Engineer: The target is a DUF1653 domain-containing protein from Alphaproteobacteria: MLDAKPAAFQEPCSLIGSWRRFGSAGPVYEIVGVTEPKAADRPQMRIRVLETGEELDYPLTDLLEDPAEG

The starting design is an 89-residue minibinder: SQEARQAAEEEKMNPAQLARLLQKLNAKRLALKEYIEVARRRVAASGSDGDRRELRMLQNMLAKVIRSNIRAHKAFDRKYTEEAAAAQQ

Predicted complex (target, then binder):
């Protein structure tokens, strides 16, 4: 199934302030904003890598697959 | 560029190869964090320009490893999804 089950809809802005990892053992990042998509672009979020402070745009679909860091 | 060359090589890897690459990148990241902590203490103790340069060099290396980790992670997720889709055929 390509679609996630709609048990709960999660709006992108509700993710701001939370932490996730690039994979189970990867670097931790914080979600700091929503990136306005242009036209047919995939939705992106602005994230900050905690270890370096670097910010980058990161696809929402990838972000939702990354594990939460508590 | 070197980053483009690395990305092209990663596009040729299967998910198992990418997982091993990620394991190596994660180990290097953790080792660099340890080296950076030692370097920070040396800067705090000595204040020398040499110690500050070493700290900056290690921080730059960590940033490069983290960028490589992010790129490899994205490639792993994409390849895993492609293999799952192909297995349905």
């Amino acid at each position: 199934m390509l679609d996630a089950k709609p048990a709960a809809f999660q709006e992108p802005c509700s993710l701001i302030g939370s932490w996730r990892r690039f994979g189970s053992a990867g670097p931790v990042y914080e979600i700091v904003g929503v990136t306005e998509p242009k036209a047919a672009d995939r939705p992106q979020m602005r994230i900050r890598v905690l270890e370096t402070g670097e910010e980058l745009d990161y696809p929402l679909t990838d972000l939702l697959e990354d594990p939460a860091e508590g | 560029s070197q980053e483009a060359r690395q990305a092209a090589e990663e596009e040729k890897m299967n998910p198992a190869q990418l997982a091993r690459l990620l394991q190596k990148l994660n180990a290097k990241r953790l080792a660099l964090k340890e080296y950076i902590e030692v370097a920070r203490r040396r800067v705090a103790a000595s204040g020398s320009d040499g110690d500050r340069r070493e700290l900056r060099m290690l921080q730059n290396m960590l940033a490069k490893v983290i960028r490589s980790n992010i790129r490899a992670h994205k490639a792993f997720d994409r390849k895993y999804t492609e293999e799952a889709a192909a297995a349905q055929q």

How does it sit?

Analyst: The structures, and every verdict on whether binding rises, falls or holds, are computed rather than measured. On the binder's second helix, N26 and R29 meet target A25, while R29 and K33 form salt bridges with target E51. On its third, I66, N69, I70 and H73 cover a hydrophobic patch around target F22, P27 and V49, flanked by binder R67, K74 and D77. This design is our first parent sequence, the running best on which each step builds.

Engineer: Is N26→S with N69→I expected to increase affinity?

Analyst: No, a large decrease is expected. The two asparagines rest against target A25 and P27 respectively. The variant cannot be placed reliably, so its contacts are unknown and neither mutation can be singled out.

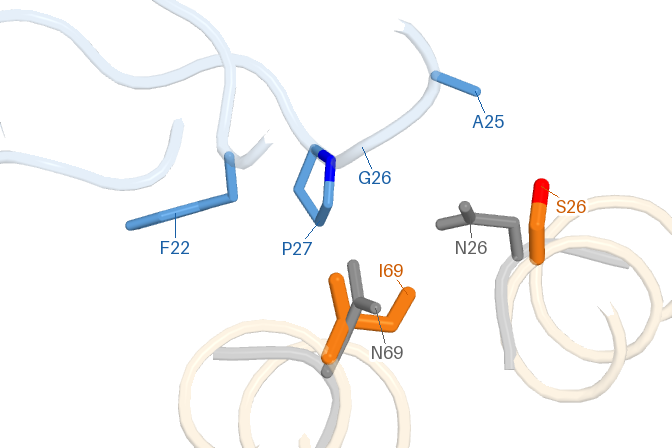
N26→S and N69→I overlaid on the parent pose near target F22, A25, G26 and P27, with old side chains gray, new ones orange and target residues blue. These views use one predicted model apiece and draw its polar contacts as dashes; the text goes by what most predictions agree on, which may be fewer bonds.

Engineer: Does K33→H with I70→V make a better or a worse binder?

Analyst: A far worse one is predicted, with no dependable pose. Binder K33 pairs with target E51, and binder I70 touches target F22. Histidine is mostly neutral and valine is shorter, so either contact could suffer.

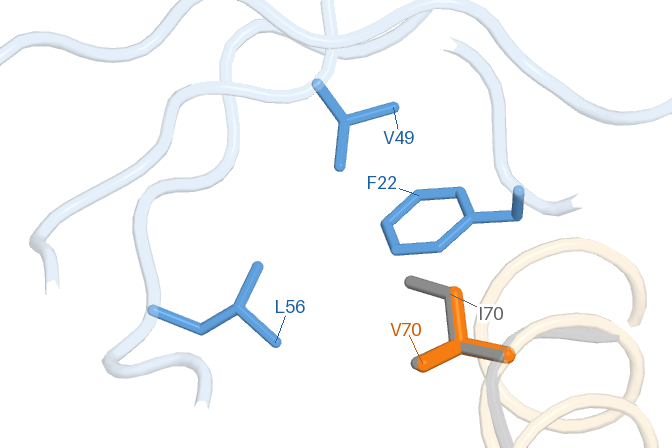
I70→V overlaid on the parent pose beside target F22, V49 and L56.

Engineer: Say whether I66→S hurts or helps binding.

Analyst: It is predicted to hurt greatly. Isoleucine lies against target P27, V49 and E51. The variant's placement is uncertain, but a small, polar serine probably covers that largely nonpolar surface poorly.

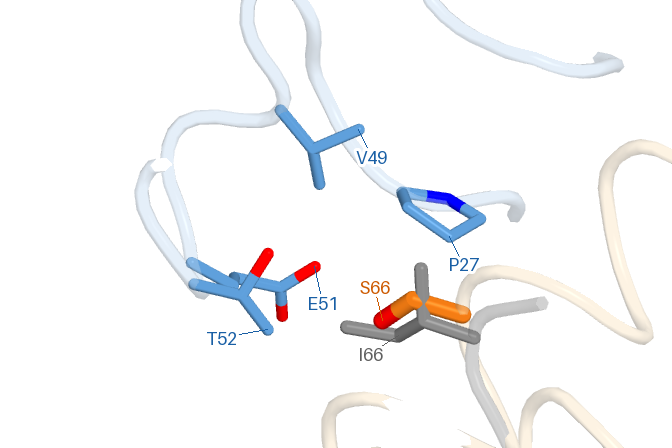
I66→S on the parent pose among target P27, V49, E51 and T52.

Engineer: Is K33→I with K74→N worth synthesizing for tighter binding?

Analyst: No, it is expected to bind far worse. The lysines reach target E51 and Y58 respectively. Removing two positive charges may matter against this acidic site, though no trustworthy pose supports that inference.

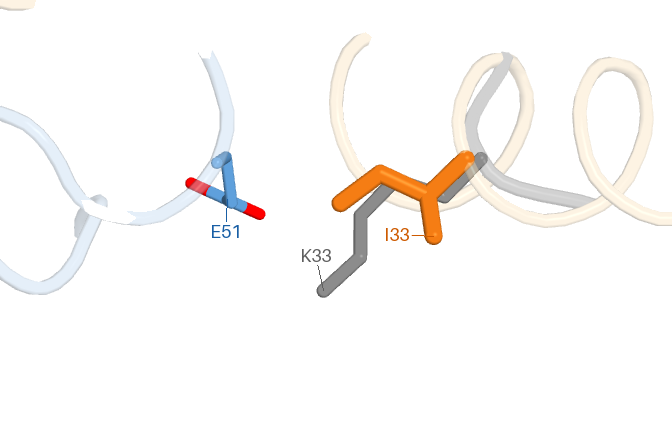
K33→I on the parent pose next to target E51.

Engineer: Is N69→F predicted to bind more strongly?

Analyst: No, the prediction is much weaker binding. A large aromatic ring replaces the small amide beside target P27. With no settled pose on this parent sequence, contacts do not explain the drop.

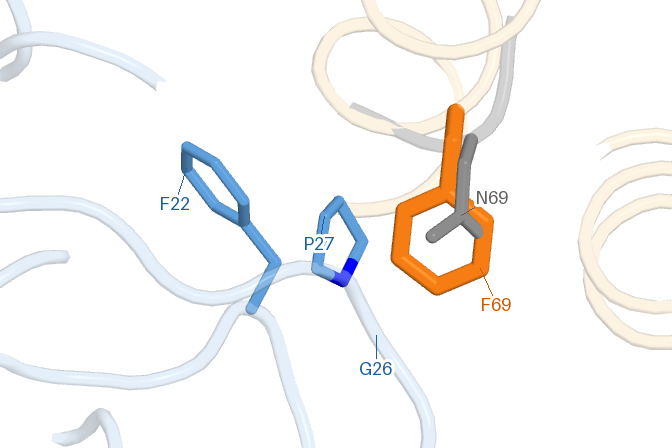
N69→F with target F22, G26 and P27.

Engineer: Should N26→H with K74→D keep, gain or lose binding?

Analyst: It is expected to lose a great deal, and its position is unresolved. Histidine adds bulk where asparagine meets target A25, while aspartate shortens the side chain lying on target Y58 and reverses its charge. Either could be responsible.

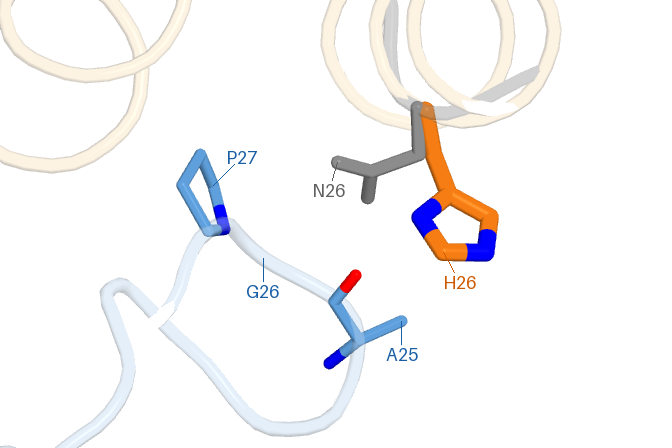
N26→H superimposed on the parent pose near target A25, G26 and P27.

Engineer: Is I66→H with R67→K expected to raise affinity?

Analyst: No, a steep fall is expected, without a clear pose. Histidine puts a polar ring by target P27 and V49, which may suit them poorly. Lysine keeps the charge but may not reproduce arginine's salt bridge to target E54.

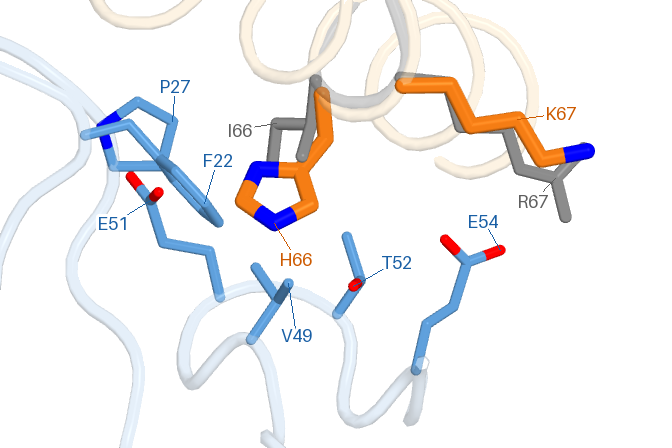
I66→H and R67→K on the parent pose near target P27, V49, E51 and E54.

Engineer: Is the binder better or worse with E9→R and N69→F?

Analyst: Worse, by prediction. Binder E9, on the first helix, has no steady target contact, and reversing its charge does not rescue the phenylalanine substitution beside target P27. The pose is too uncertain to say why.

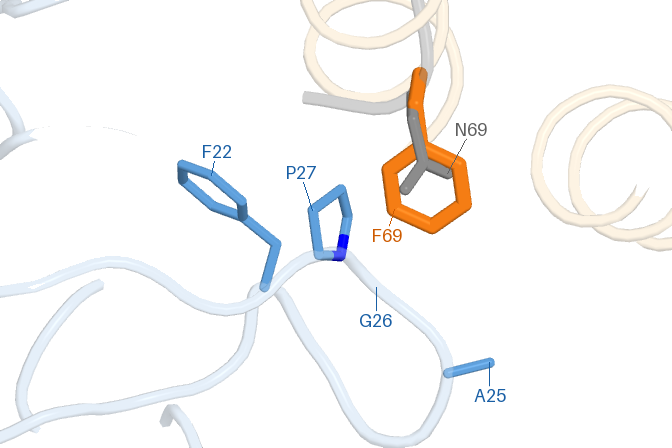
N69→F with target F22, A25, G26 and P27.

Engineer: Does K33→Q with I70→V help or hurt?

Analyst: It hurts predicted binding badly, leaving no reliable placement. Glutamine cannot form the salt bridge to target E51, and valine offers target F22 less surface. Both steps containing I70→V also alter binder position 33, so the blame stays undivided.

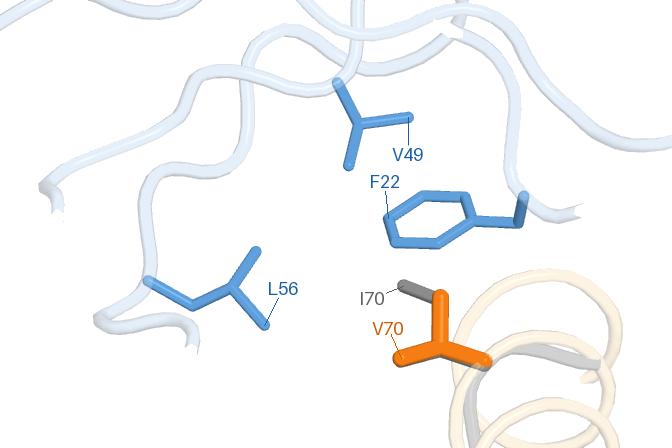
I70→V superimposed on the parent pose by target F22, V49 and L56.

Engineer: For tighter binding, is R67→K with N69→D worth making?

Analyst: No, its computed binding is far worse. Lysine could weaken the pairing with target E54, and aspartate brings a charge beside nonpolar target P27. Without a credible pose, both remain inferences.

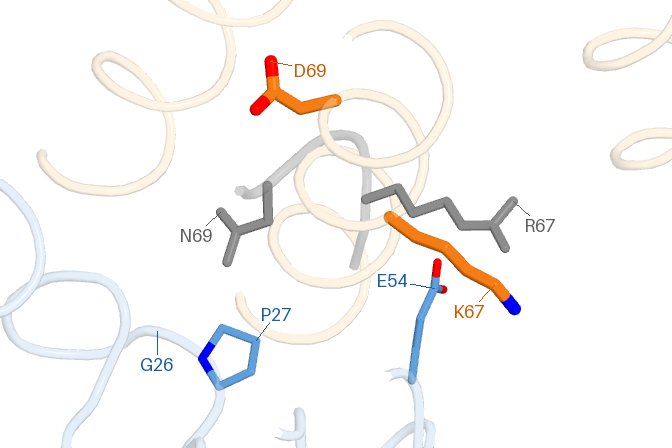
R67→K and N69→D with target G26, P27 and E54.

Engineer: Is N26→S alone predicted to strengthen binding?

Analyst: No, much weaker binding is predicted, so this mutation is harmful by itself. No firm pose emerges, but serine may be too short to meet target A25 as asparagine does.

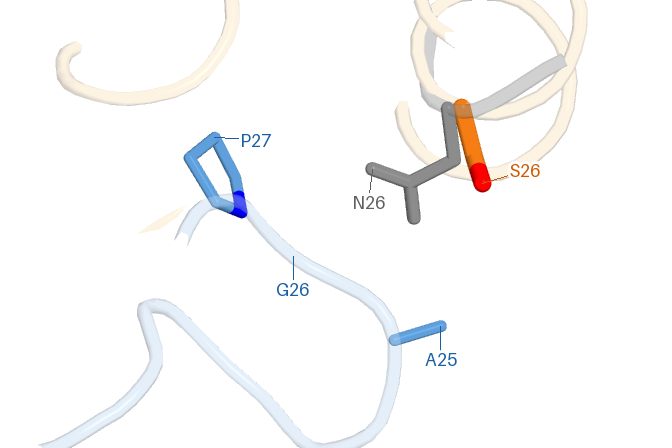
N26→S on the parent pose beside target A25, G26 and P27.

Engineer: Is T81→R expected to keep, gain or lose binding?

Analyst: A gain is expected. Threonine, late in the third helix, makes no lasting target contact, whereas arginine forms a salt bridge with target E65. Its length and charge probably extend the interface to this acidic edge. T81→R joins the parent sequence.

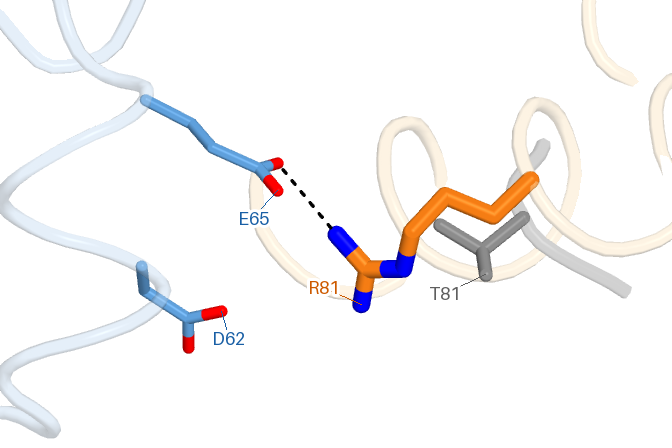
T81→R with target D62 and E65.

Engineer: Should K33→L with I66→V increase affinity?

Analyst: Yes, a large increase is expected. Leucine gives up the salt bridge but still lies against target E51. Valine keeps target P27 and trades target V49 and E51 for T52. Binder L62 and R67 also settle against target E51 and E54 respectively, suggesting a closer fit. Neither mutation earns sole credit, and both carry forward.

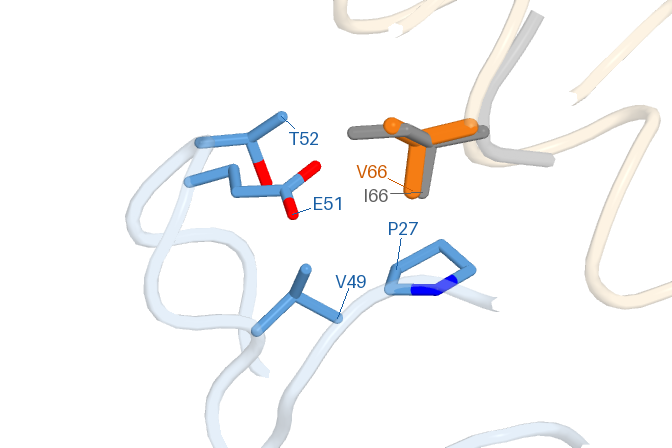
I66→V among target P27, V49, E51 and T52.

Engineer: Does N69→F with D77→L give a better or a worse binder?

Analyst: A far better one is predicted. Where asparagine touches only target P27, phenylalanine spans target F22, G26 and P27. Leucine removes a negative charge near target E65 and D66 and rests on target D62 and E65. Binder N26 now hydrogen-bonds to the backbone of target A25, and binder K74 reaches target P59, although binder L62 leaves target E51.

Since N69→F fails on the starting design, it may need the relieved repulsion or the intervening mutations. Both changes enter the parent sequence.

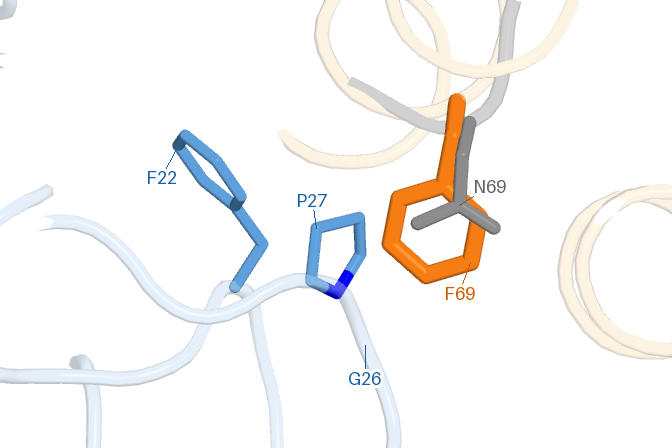
N69→F beside target F22, G26 and P27.

Engineer: Say whether N26→I with R29→V helps or hurts.

Analyst: It is predicted to hurt severely, with no convincing placement. Both original side chains hydrogen-bond to the backbone of target A25, and arginine also pairs with target E51. Nonpolar side chains can do neither, which plausibly explains the loss.

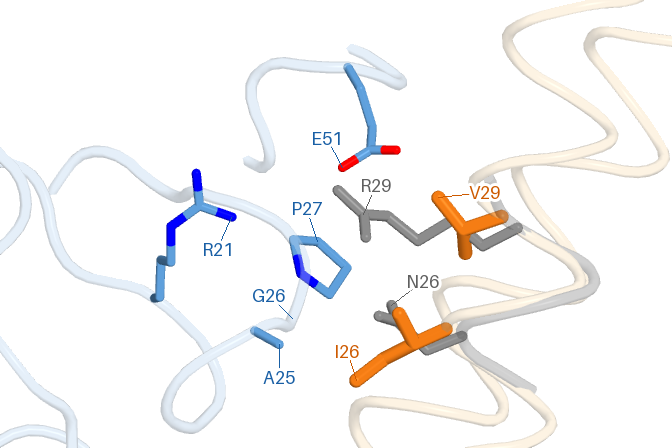
N26→I and R29→V on the parent pose near target R21, A25, P27 and E51.

Engineer: Is V66→L with L77→V worth synthesizing for higher affinity?

Analyst: No, far worse binding is expected. Leucine keeps valine's partners, target P27 and T52, but the shorter V77 loses target D62, retaining E65. Binder H73 also loses its hydrogen bond to the backbone of target G23. Shape seems to matter even among hydrophobic residues, though either swap could be at fault.

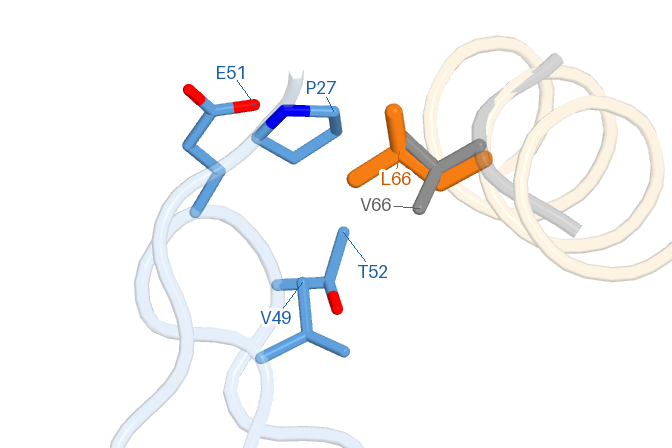
V66→L among target P27, V49, E51 and T52.

Engineer: Is N26→Q with H73→S predicted to bind more strongly?

Analyst: No, modelled binding is much weaker. Glutamine preserves the bond to target A25, but serine loses histidine's contact with target F22 and its hydrogen bonds to target G23 and D66. Binder L77 also leaves target D62 and E65, though binder R81 gains a salt bridge to the latter. This points toward H73→S without isolating it.

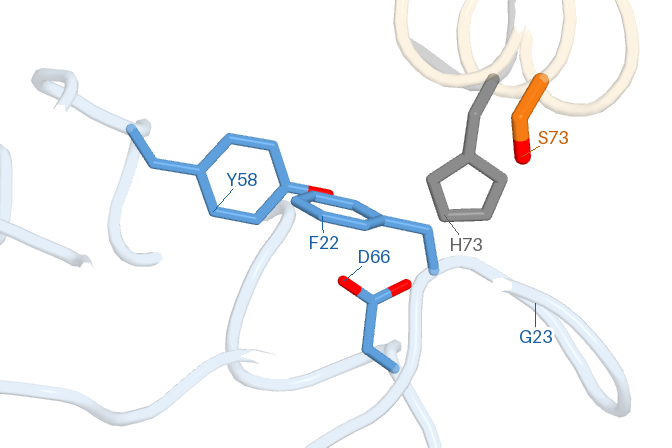
H73→S with target F22, G23, Y58 and D66.

Engineer: Would H73→R keep, gain or lose binding?

Analyst: It is expected to keep it, about level. Arginine still lies on target F22, and a salt bridge to target D66 replaces histidine's hydrogen bonds, apparently an even trade. Binder R81 adds a hydrogen bond to the backbone of target T61. The parent sequence retains H73.

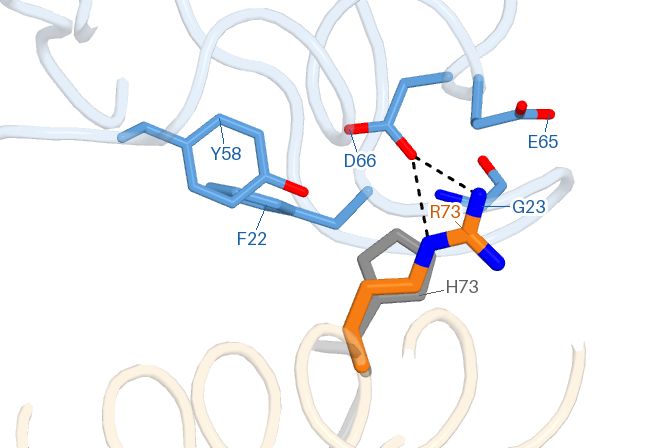
H73→R with target F22, G23, Y58, E65 and D66.

Engineer: Which design is best overall?

Analyst: The one carrying K33→L, I66→V, N69→F, D77→L and T81→R, with a confidently modelled interface and far better predicted binding than the start: SQEARQAAEEEKMNPAQLARLLQKLNAKRLALLEYIEVARRRVAASGSDGDRRELRMLQNMLAKVVRSFIRAHKAFLRKYREEAAAAQQ

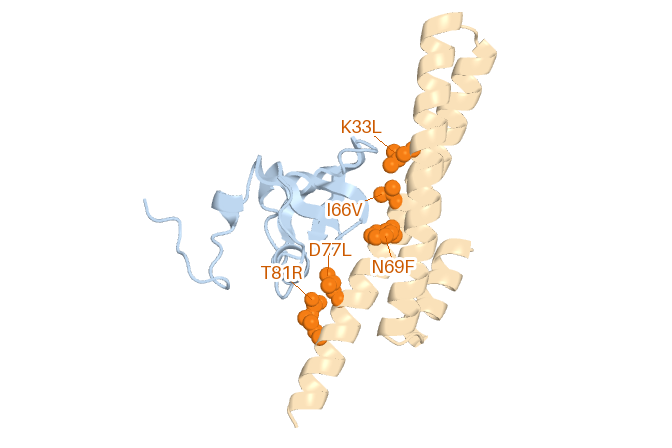
The whole final complex, with the target pale blue, the binder pale orange and side chains differing from the start as orange spheres.

Engineer: What does this target want from a binder?

Analyst: The predictions favor a hydrophobic centre, with binder V66, F69 and I70 covering target F22 and P27, although F69 succeeds only alongside other mutations. Around it they favor polar anchors: binder N26 and R29 on the backbone of target A25, and binder R29, R67 and R81 pairing with target E51, E54 and, in this design, D62. Binder position 73 suits histidine or arginine, which touch target F22 while bonding to target D66, and the long binder K74 lies along target Y58 and P59. Not every acidic residue needs a countercharge, since binder L33 and L77 simply rest against them.

The predictions disfavor serine at binder positions 26 and 66. Less certainly, because the evidence comes from paired mutations, they argue against stripping the polar anchors, shortening binder residues 70, 73, 74 or 77, and facing target E65 and D66 with a negative charge.